Interviewer: The target is a DUF6314 domain-containing protein from Tistrella.

Its sequence is: MDAAAAFAGLAGAWRLAREIPDQGRMSGGAVFTPGDDRWALHYRETGTLELPDGRRLDVFRAYTWRLLGDGRIAIDFADGATPGARFVTLDFAADDAGGLQAADSHLCGADLYEASITLELPRAFTTDIRVRGPRKDYRAITRCHRP

The starting minibinder, 72 residues long, is: MSKKFDDEKGFRFSYTNPKTGQTVRFEFPGPPNPDSEELKEIEKEIDKEPDEEAKEIAKYLLKLLYGASDNN

Predicted starting complex, target first:
Amino acid sequence: MDAAAAFAGLAGAWRLAREIPDQGRMSGGAVFTPGDDRWALHYRETGTLELPDGRRLDVFRAYTWRLLGDGRIAIDFADGATPGARFVTLDFAADDAGGLQAADSHLCGADLYEASITLELPRAFTTDIRVRGPRKDYRAITRCHRP
Amino acid sequence: MSKKFDDEKGFRFSYTNPKTGQTVRFEFPGPPNPDSEELKEIEKEIDKEPDEEAKEIAKYLLKLLYGASDNN
Repeated sequence: MDAAAAFAGLAGAWRLAREIPDQGRMSGGAVFTPGDDRWALHYRETGTLELPDGRRLDVFRAYTWRLLGDGRIAIDFADGATPGARFVTLDFAADDAGGLQAADSHLCGADLYEASITLELPRAFTTDIRVRGPRKDYRAITRCHRP
Repeated sequence: MSKKFDDEKGFRFSYTNPKTGQTVRFEFPGPPNPDSEELKEIEKEIDKEPDEEAKEIAKYLLKLLYGASDNN
């Protein structure tokens, strides 16, 4: 599967489950919808985060995923203050399990975000984000499957 | 007519207190991450929240997202 086919295969709705070890779990949905041009998909997720003590809150996050001219896939922050700051750029290649995998890191001040994304399209994809810094050390593992 | 989605802002959370039915919303800044002075300002705003459970959740999230120190 080439990058363009993989990118197109992300479109539409997904069921989302996220584990943040020792910090909580989230369940909900994610959707990729067409972005401002043919090379972009708006990513939106919503769900319920359950804290370790059982309290629940609703959460929302947004990103823009973009297919680049060289076949890499960028994920940009979708904050309203400044358009399109880059989170990661992903060069997907075949993995040992017959899917596609990519990894990249993002340095935000003293905090290092290490992203690993696995695509098992059309059925599933997984993101694994590790955050390490002077006062941070957590991991968020997100699994998305077709409804 | 389709509903307009205006959810371009990054980090939003809401907590509905089961005892009161009231919803408290938290908006945290996206990148770049807040510096120590901005974190203090955010903590001050959270401290104004009269719902003690919502306040506790907001402080927990601030620490999780940005690594805020307990020794302000």

What is the site like?

Designer: It spans several strands and nearby loops. The binder's first strand pairs with the backbone of target D58 and F60, while its second helix lies against target Q23, L51, R55, L57 and Y138. All structures and changes in binding here are computed, not measured.

Interviewer: The first step swaps I57->F and Y66->Q in the binder's second helix. What happens?

Designer: It ranks far worse. Binder I57 rests against target R55 and L57, while binder Y66 only grazes target K136. The variant has no reliable pose. Phenylalanine may be too bulky here, but the swaps cannot be judged separately.

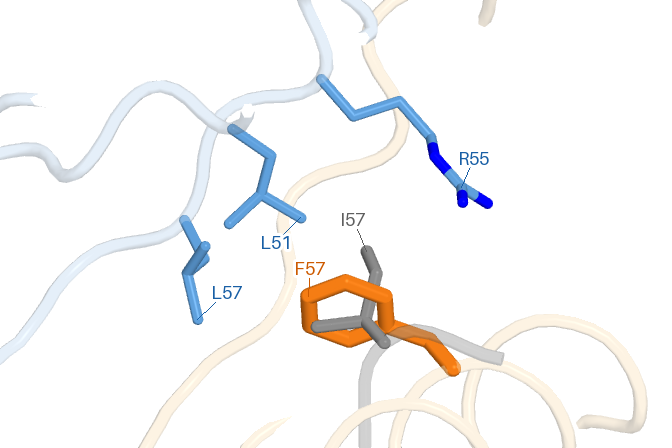
I57->F is overlaid on the earlier pose, with the old side chain gray, the new one orange, and target L51, R55 and L57 blue. These views use one predicted model apiece and draw its polar contacts as dashes; the description keeps to bonds found in a majority of the models.

Interviewer: What about R12->N in the first strand, with I57->E and Y66->W?

Designer: Predicted affinity falls sharply. Binder R12 pairs its backbone with target F60 and leans on that residue. The variant cannot be placed with confidence, but a charge replacing isoleucine beside target L57 is a plausible cost.

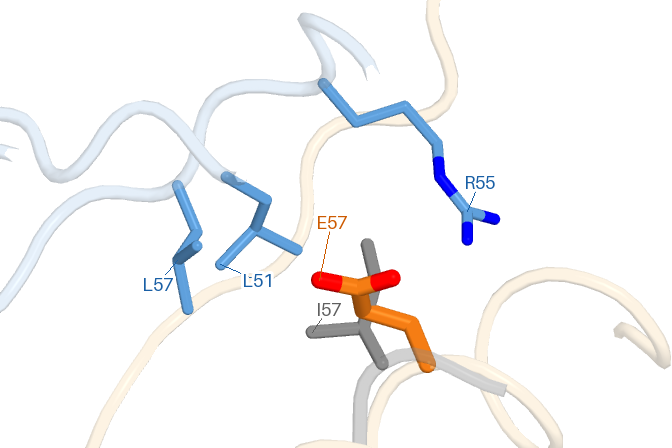
I57->E is overlaid on the earlier pose beside target L51, R55 and L57.

Interviewer: And S14->A, E56->D and Y66->F?

Designer: The ranking is about the same, so the start remains the current lead. Alanine keeps the backbone hydrogen bond to target D58, which needs no particular side chain. The shorter aspartate loses the salt bridge to target R55, suggesting that bridge is dispensable. Phenylalanine, like tyrosine, only brushes target K136.

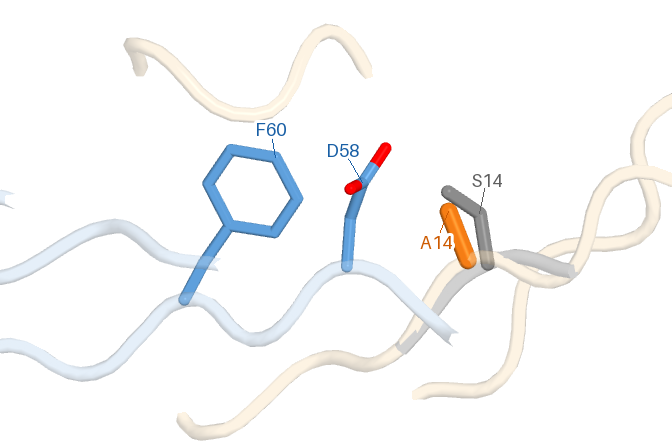
S14->A is shown with target D58 and F60.

Interviewer: How do D7->G, E53->N and Y60->A fare?

Designer: The calculation strongly disfavors them. Binder D7, in a loop, forms a salt bridge with target R44, while binder E53 hardly reaches target R55. Binder Y60 hydrogen-bonds to target Q23 and covers target L51. No dependable pose emerges, perhaps because glycine and alanine cannot supply those side-chain contacts.

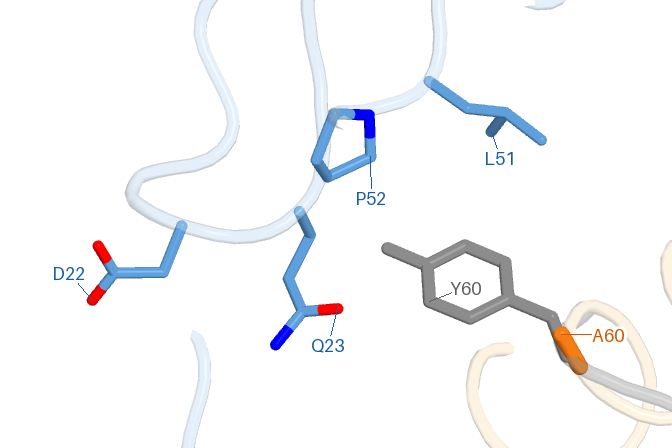
Y60->A is overlaid on the earlier pose near target Q23 and L51.

Interviewer: What about two loop swaps, D7->I and G67->P?

Designer: They rank far worse, with no trustworthy pose. Isoleucine cannot keep the bridge to target R44, and proline may distort the backbone where binder G67 skims target R135 and K136. Either could be responsible.

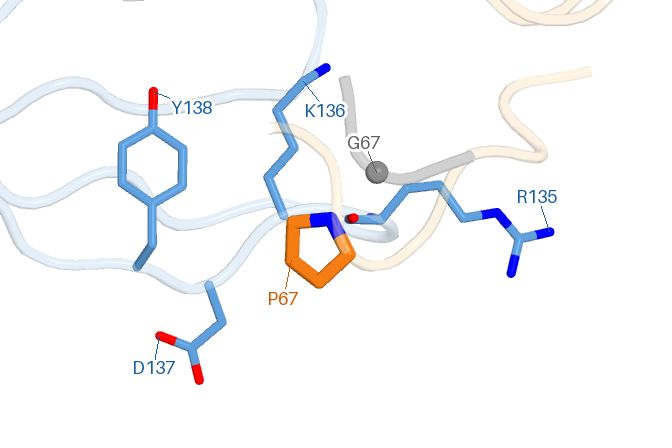
G67->P is shown with target R135, K136, D137 and Y138.

Interviewer: And L61->W with Y66->D, in the second helix?

Designer: That pair is expected to hurt. The original residues make only glancing contact with target L57 and K136, and the variant's placement is uncertain, so the contacts do not explain the loss.

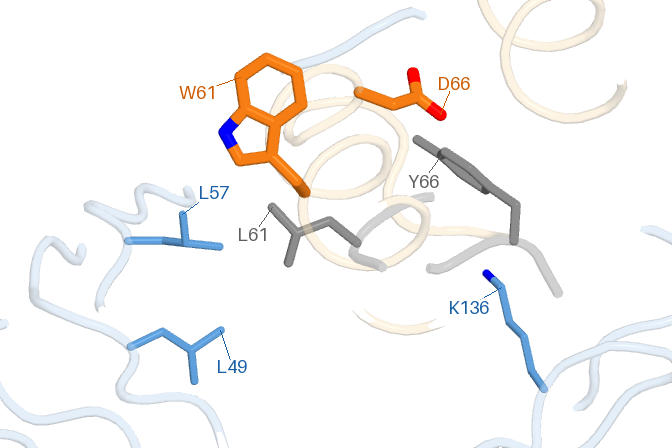
L61->W and Y66->D appear with target L49, L57 and K136.

Interviewer: What do F11->Y and L61->Q do?

Designer: Predicted affinity is much lower. Binder F11, on the first strand, lies against target R61. Both swaps add polarity to hydrophobic positions, which might disturb the interface or the binder's fold, though there is no reliable pose to check.

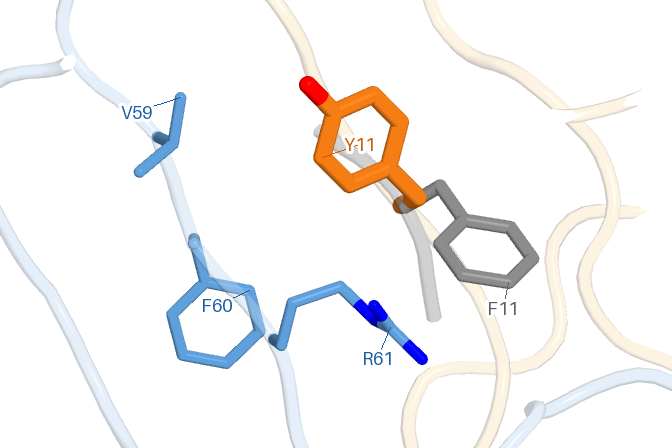
F11->Y is overlaid on the earlier pose beside target V59, F60 and R61.

Interviewer: How about D7->L, G10->Y and E53->Q?

Designer: They rank worse, and the pose is unresolved. Binder G10 sits in a loop, lightly touching target F60, R61, A62, A78 and D79. Tyrosine may crowd that space, while leucine removes the charge facing target R44.

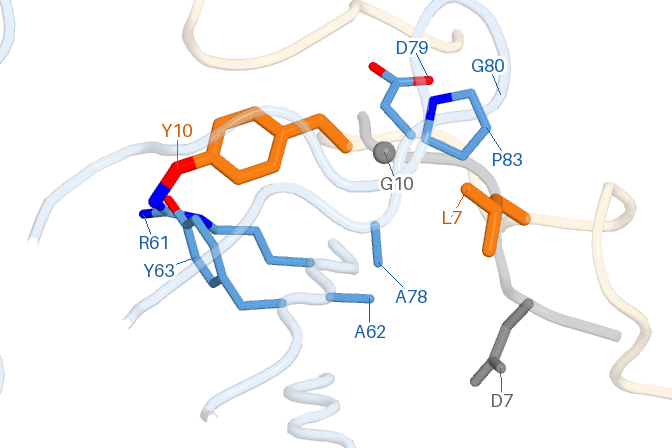
G10->Y and D7->L appear with target R61, A62, A78 and D79.

Interviewer: And E8->K with I57->E?

Designer: This step is expected to hurt badly. Binder E8 forms a salt bridge with target R44, which lysine would tend to repel. Glutamate again replaces a hydrophobic contact. Without a credible pose, both explanations remain inferences.

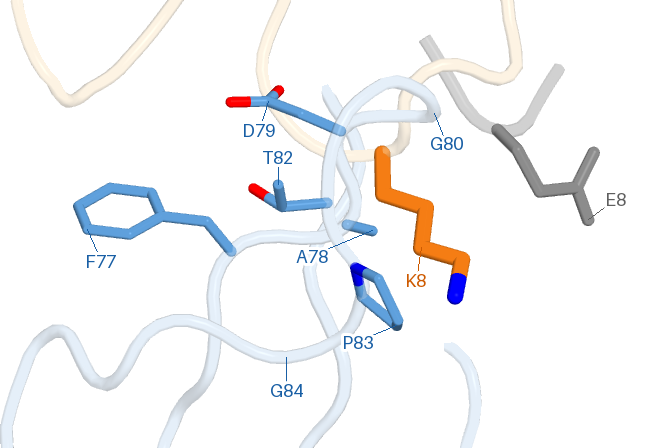
E8->K is overlaid on the earlier pose near target A78, D79 and G80.

Interviewer: What if I57->E comes with E8->H and K9->S?

Designer: Predicted affinity falls, again without a settled pose. The acid facing target R44 is gone, while binder K9 has only faint contacts to lose. Every variant carrying I57->E ranks lower, which casts suspicion on it without isolating it.

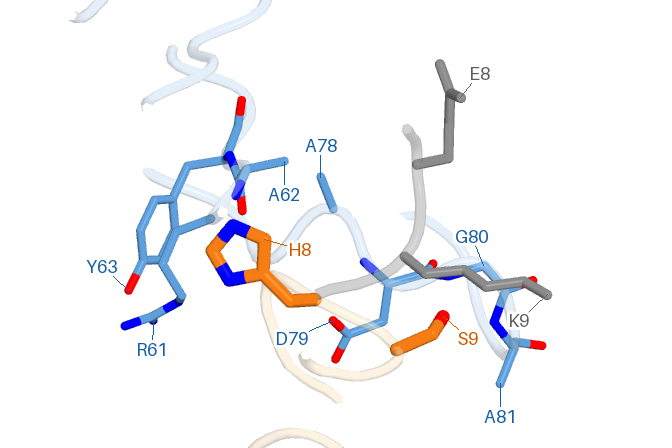
E8->H and K9->S are overlaid on the earlier pose near target A62, A78 and G80.

Interviewer: Still from the starting design, what about G10->P and L65->F?

Designer: They rank far better and give the new current lead. Proline makes a backbone hydrogen bond with target A62 and nestles against target A78 and D79. In the helix, phenylalanine keeps leucine's backbone bond to target K136 and adds contact with target Y138, plausibly through its broader aromatic surface. The binder loop at 30 to 32 also gains contacts with target R61, F77 and D79. Neither swap can take sole credit.

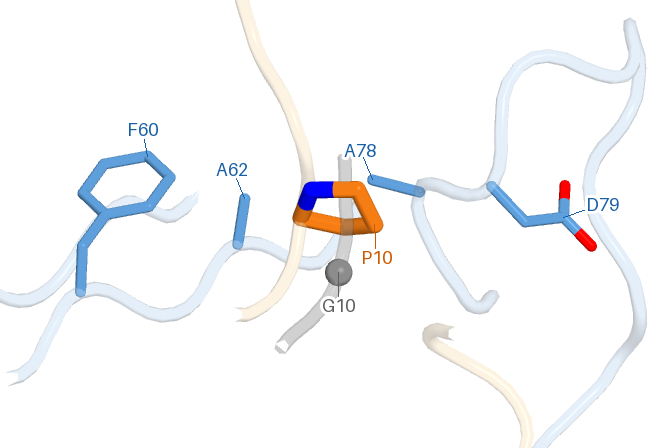
G10->P is shown with target F60, A62, A78 and D79.

Interviewer: Next come the reversal P10->G, plus S14->A and P31->A. How do they compare?

Designer: Predicted affinity rises, and all three carry forward. Glycine makes backbone bonds with target A62 and A78, so that pairing does not require proline. Binder A14 keeps its bond to target D58. In its loop, binder A31 still touches target F77 and now has a backbone bond to target D79, perhaps because alanine offers the amide hydrogen proline lacks. Binder M1 and K4 also reach target V31 and D58, while binder Y15 leaves target R55.

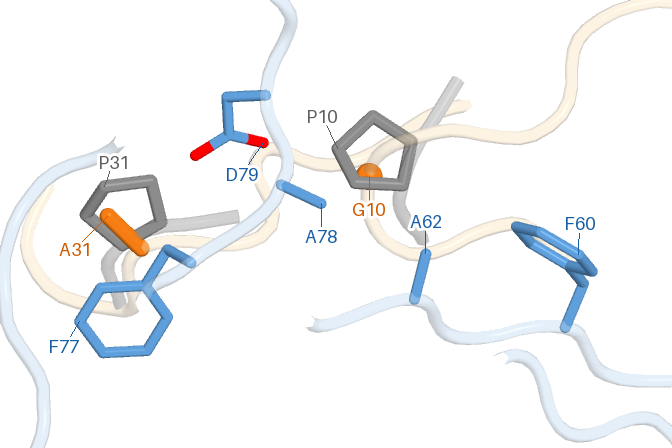
P10->G and P31->A appear with target A62, F77, A78 and D79.

Interviewer: What follows from G10->T and N33->E?

Designer: They are heavily disfavored by the calculation, with no convincing pose. Branched threonine may not fit where glycine bonds to target A62 and A78. Glutamate also puts a charge where the binder's loop residue N33 meets target C108.

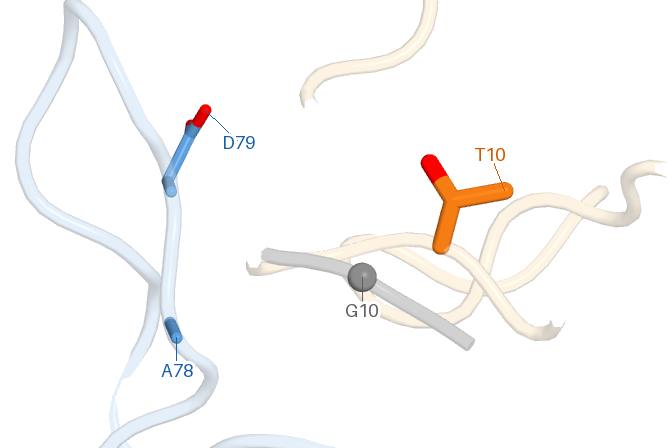
G10->T is shown with target A78 and D79.

Interviewer: And E8->S with E27->S?

Designer: This ranks better and becomes the current lead. Binder position 8 trades its salt bridge with target R44 and contact with target F60 for a backbone bond to target G80. Binder G10 gains a bond to target D79, and binder Y15 returns to target R55, though the binder's M1 and K4 contacts disappear. A smaller residue may let the loop settle differently. Binder position 27, on the second strand, has no lasting target contact either way, but could contribute indirectly.

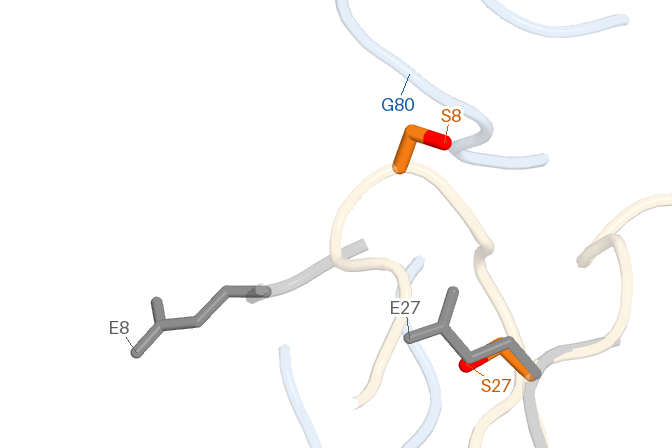
E8->S and E27->S appear with target G80, the old binder overlaid on the new pose.

Interviewer: How do F11->M, Y15->F and Y60->E do?

Designer: Predicted affinity falls steeply. Methionine still meets target R61, and binder position 15 moves from target R55 to L57. Glutamate loses tyrosine's hydrogen bonds to target Q23 and its contact with target L51. It gains a salt bridge to target R55 but sits near the like-charged target D53. That exchange seems the likeliest cost.

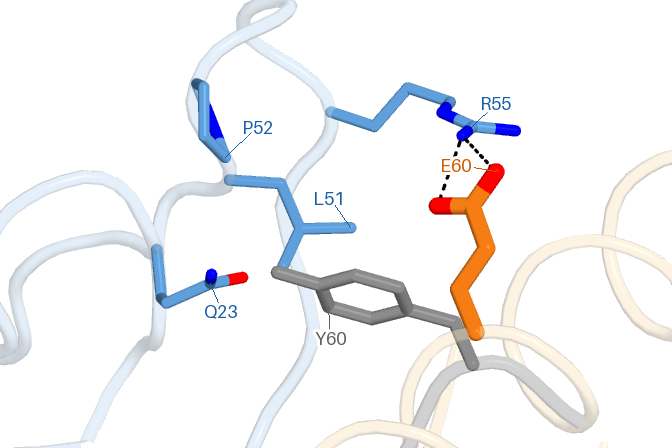
Y60->E is shown with target Q23, L51, P52 and R55.

Interviewer: What about K63->W and F65->D in the second helix?

Designer: They rank worse. Where lysine just grazes target R135, tryptophan bonds to its backbone and contacts target Q23 and K136. Aspartate gains a salt bridge to target R61 and a backbone bond to target Y113, but gives up phenylalanine's contacts with target I20 and Y138. Binder P32 and N33 lose contacts too. The new interactions may not repay the lost hydrophobic burial.

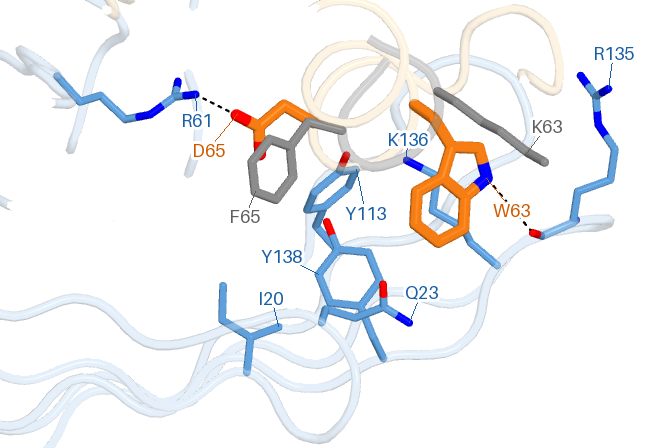
F65->D and K63->W appear with target I20, Q23, R61, Y113, R135 and Y138.

Interviewer: And R12->M, F13->Y and I57->M?

Designer: Predicted affinity is far lower. The two strand positions keep their contacts with target L57, V59 and F60, but binder M57 loses touch with target L57. The pose shifts, and the bonds from binder S8 and G10 to target G80 and D79 vanish. An added hydroxyl or a reshaped side chain may unsettle this hydrophobic patch.

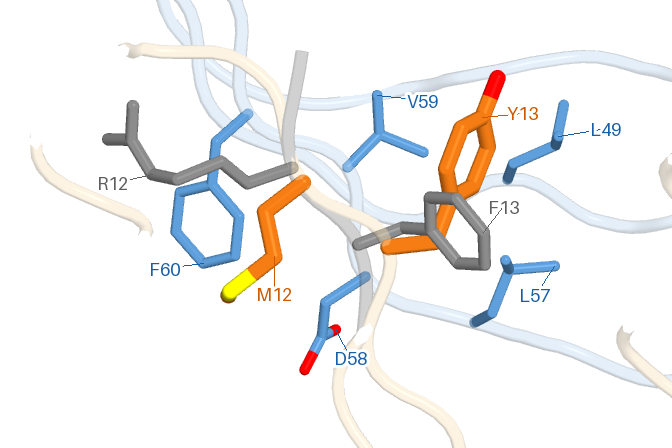
R12->M and F13->Y appear with target L49, L57, V59 and F60.

Interviewer: Which design is best overall?

Designer: The one carrying E8->S, S14->A, E27->S, P31->A and L65->F. It ranks far better than the start, and its interface is predicted with confidence.

Its sequence is: MSKKFDDSKGFRFAYTNPKTGQTVRFSFPGAPNPDSEELKEIEKEIDKEPDEEAKEIAKYLLKLFYGASDNN

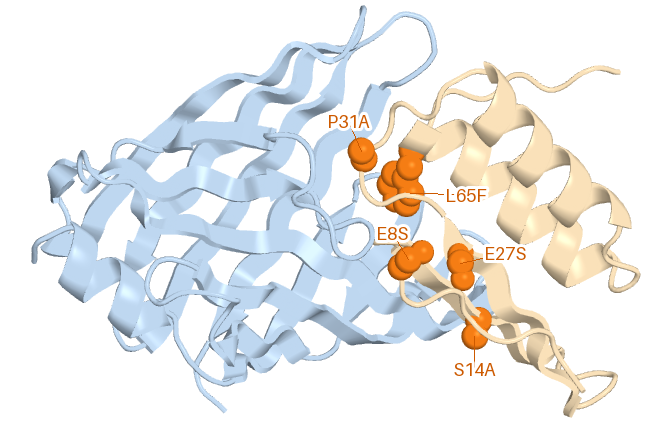
The final complex shows the target in pale blue and the binder in pale orange, with side chains that differ from the start as orange spheres.

Interviewer: What does this target want from a binder?

Designer: The predictions favor a strand paired with target D58 and F60 through binder positions 14 and 12, with alanine sufficient at 14. Binder F11 rests on target R61, and binder F13 on target L57 and V59. Small loop residues, binder S8, G10 and A31, suit backbone bonding to target A62, D79 and G80, though proline also fits at 10.

On the helix, they favor hydrophobic side chains: binder I57 against target L51 and L57, binder L64 against target Y138, and binder F65 against target I20 and Y138. Binder Y60 combines a ring for target L51 with hydrogen bonding to target Q23.

Because the swaps come in groups, the warnings are tentative. The predictions disfavor variants with acids at binder 57, 60 or 65, threonine or tyrosine at 10, tyrosine at 11 or 13, or replacements for binder D7 and L61. Extra salt bridges do not appear to make up for lost hydrophobic contact.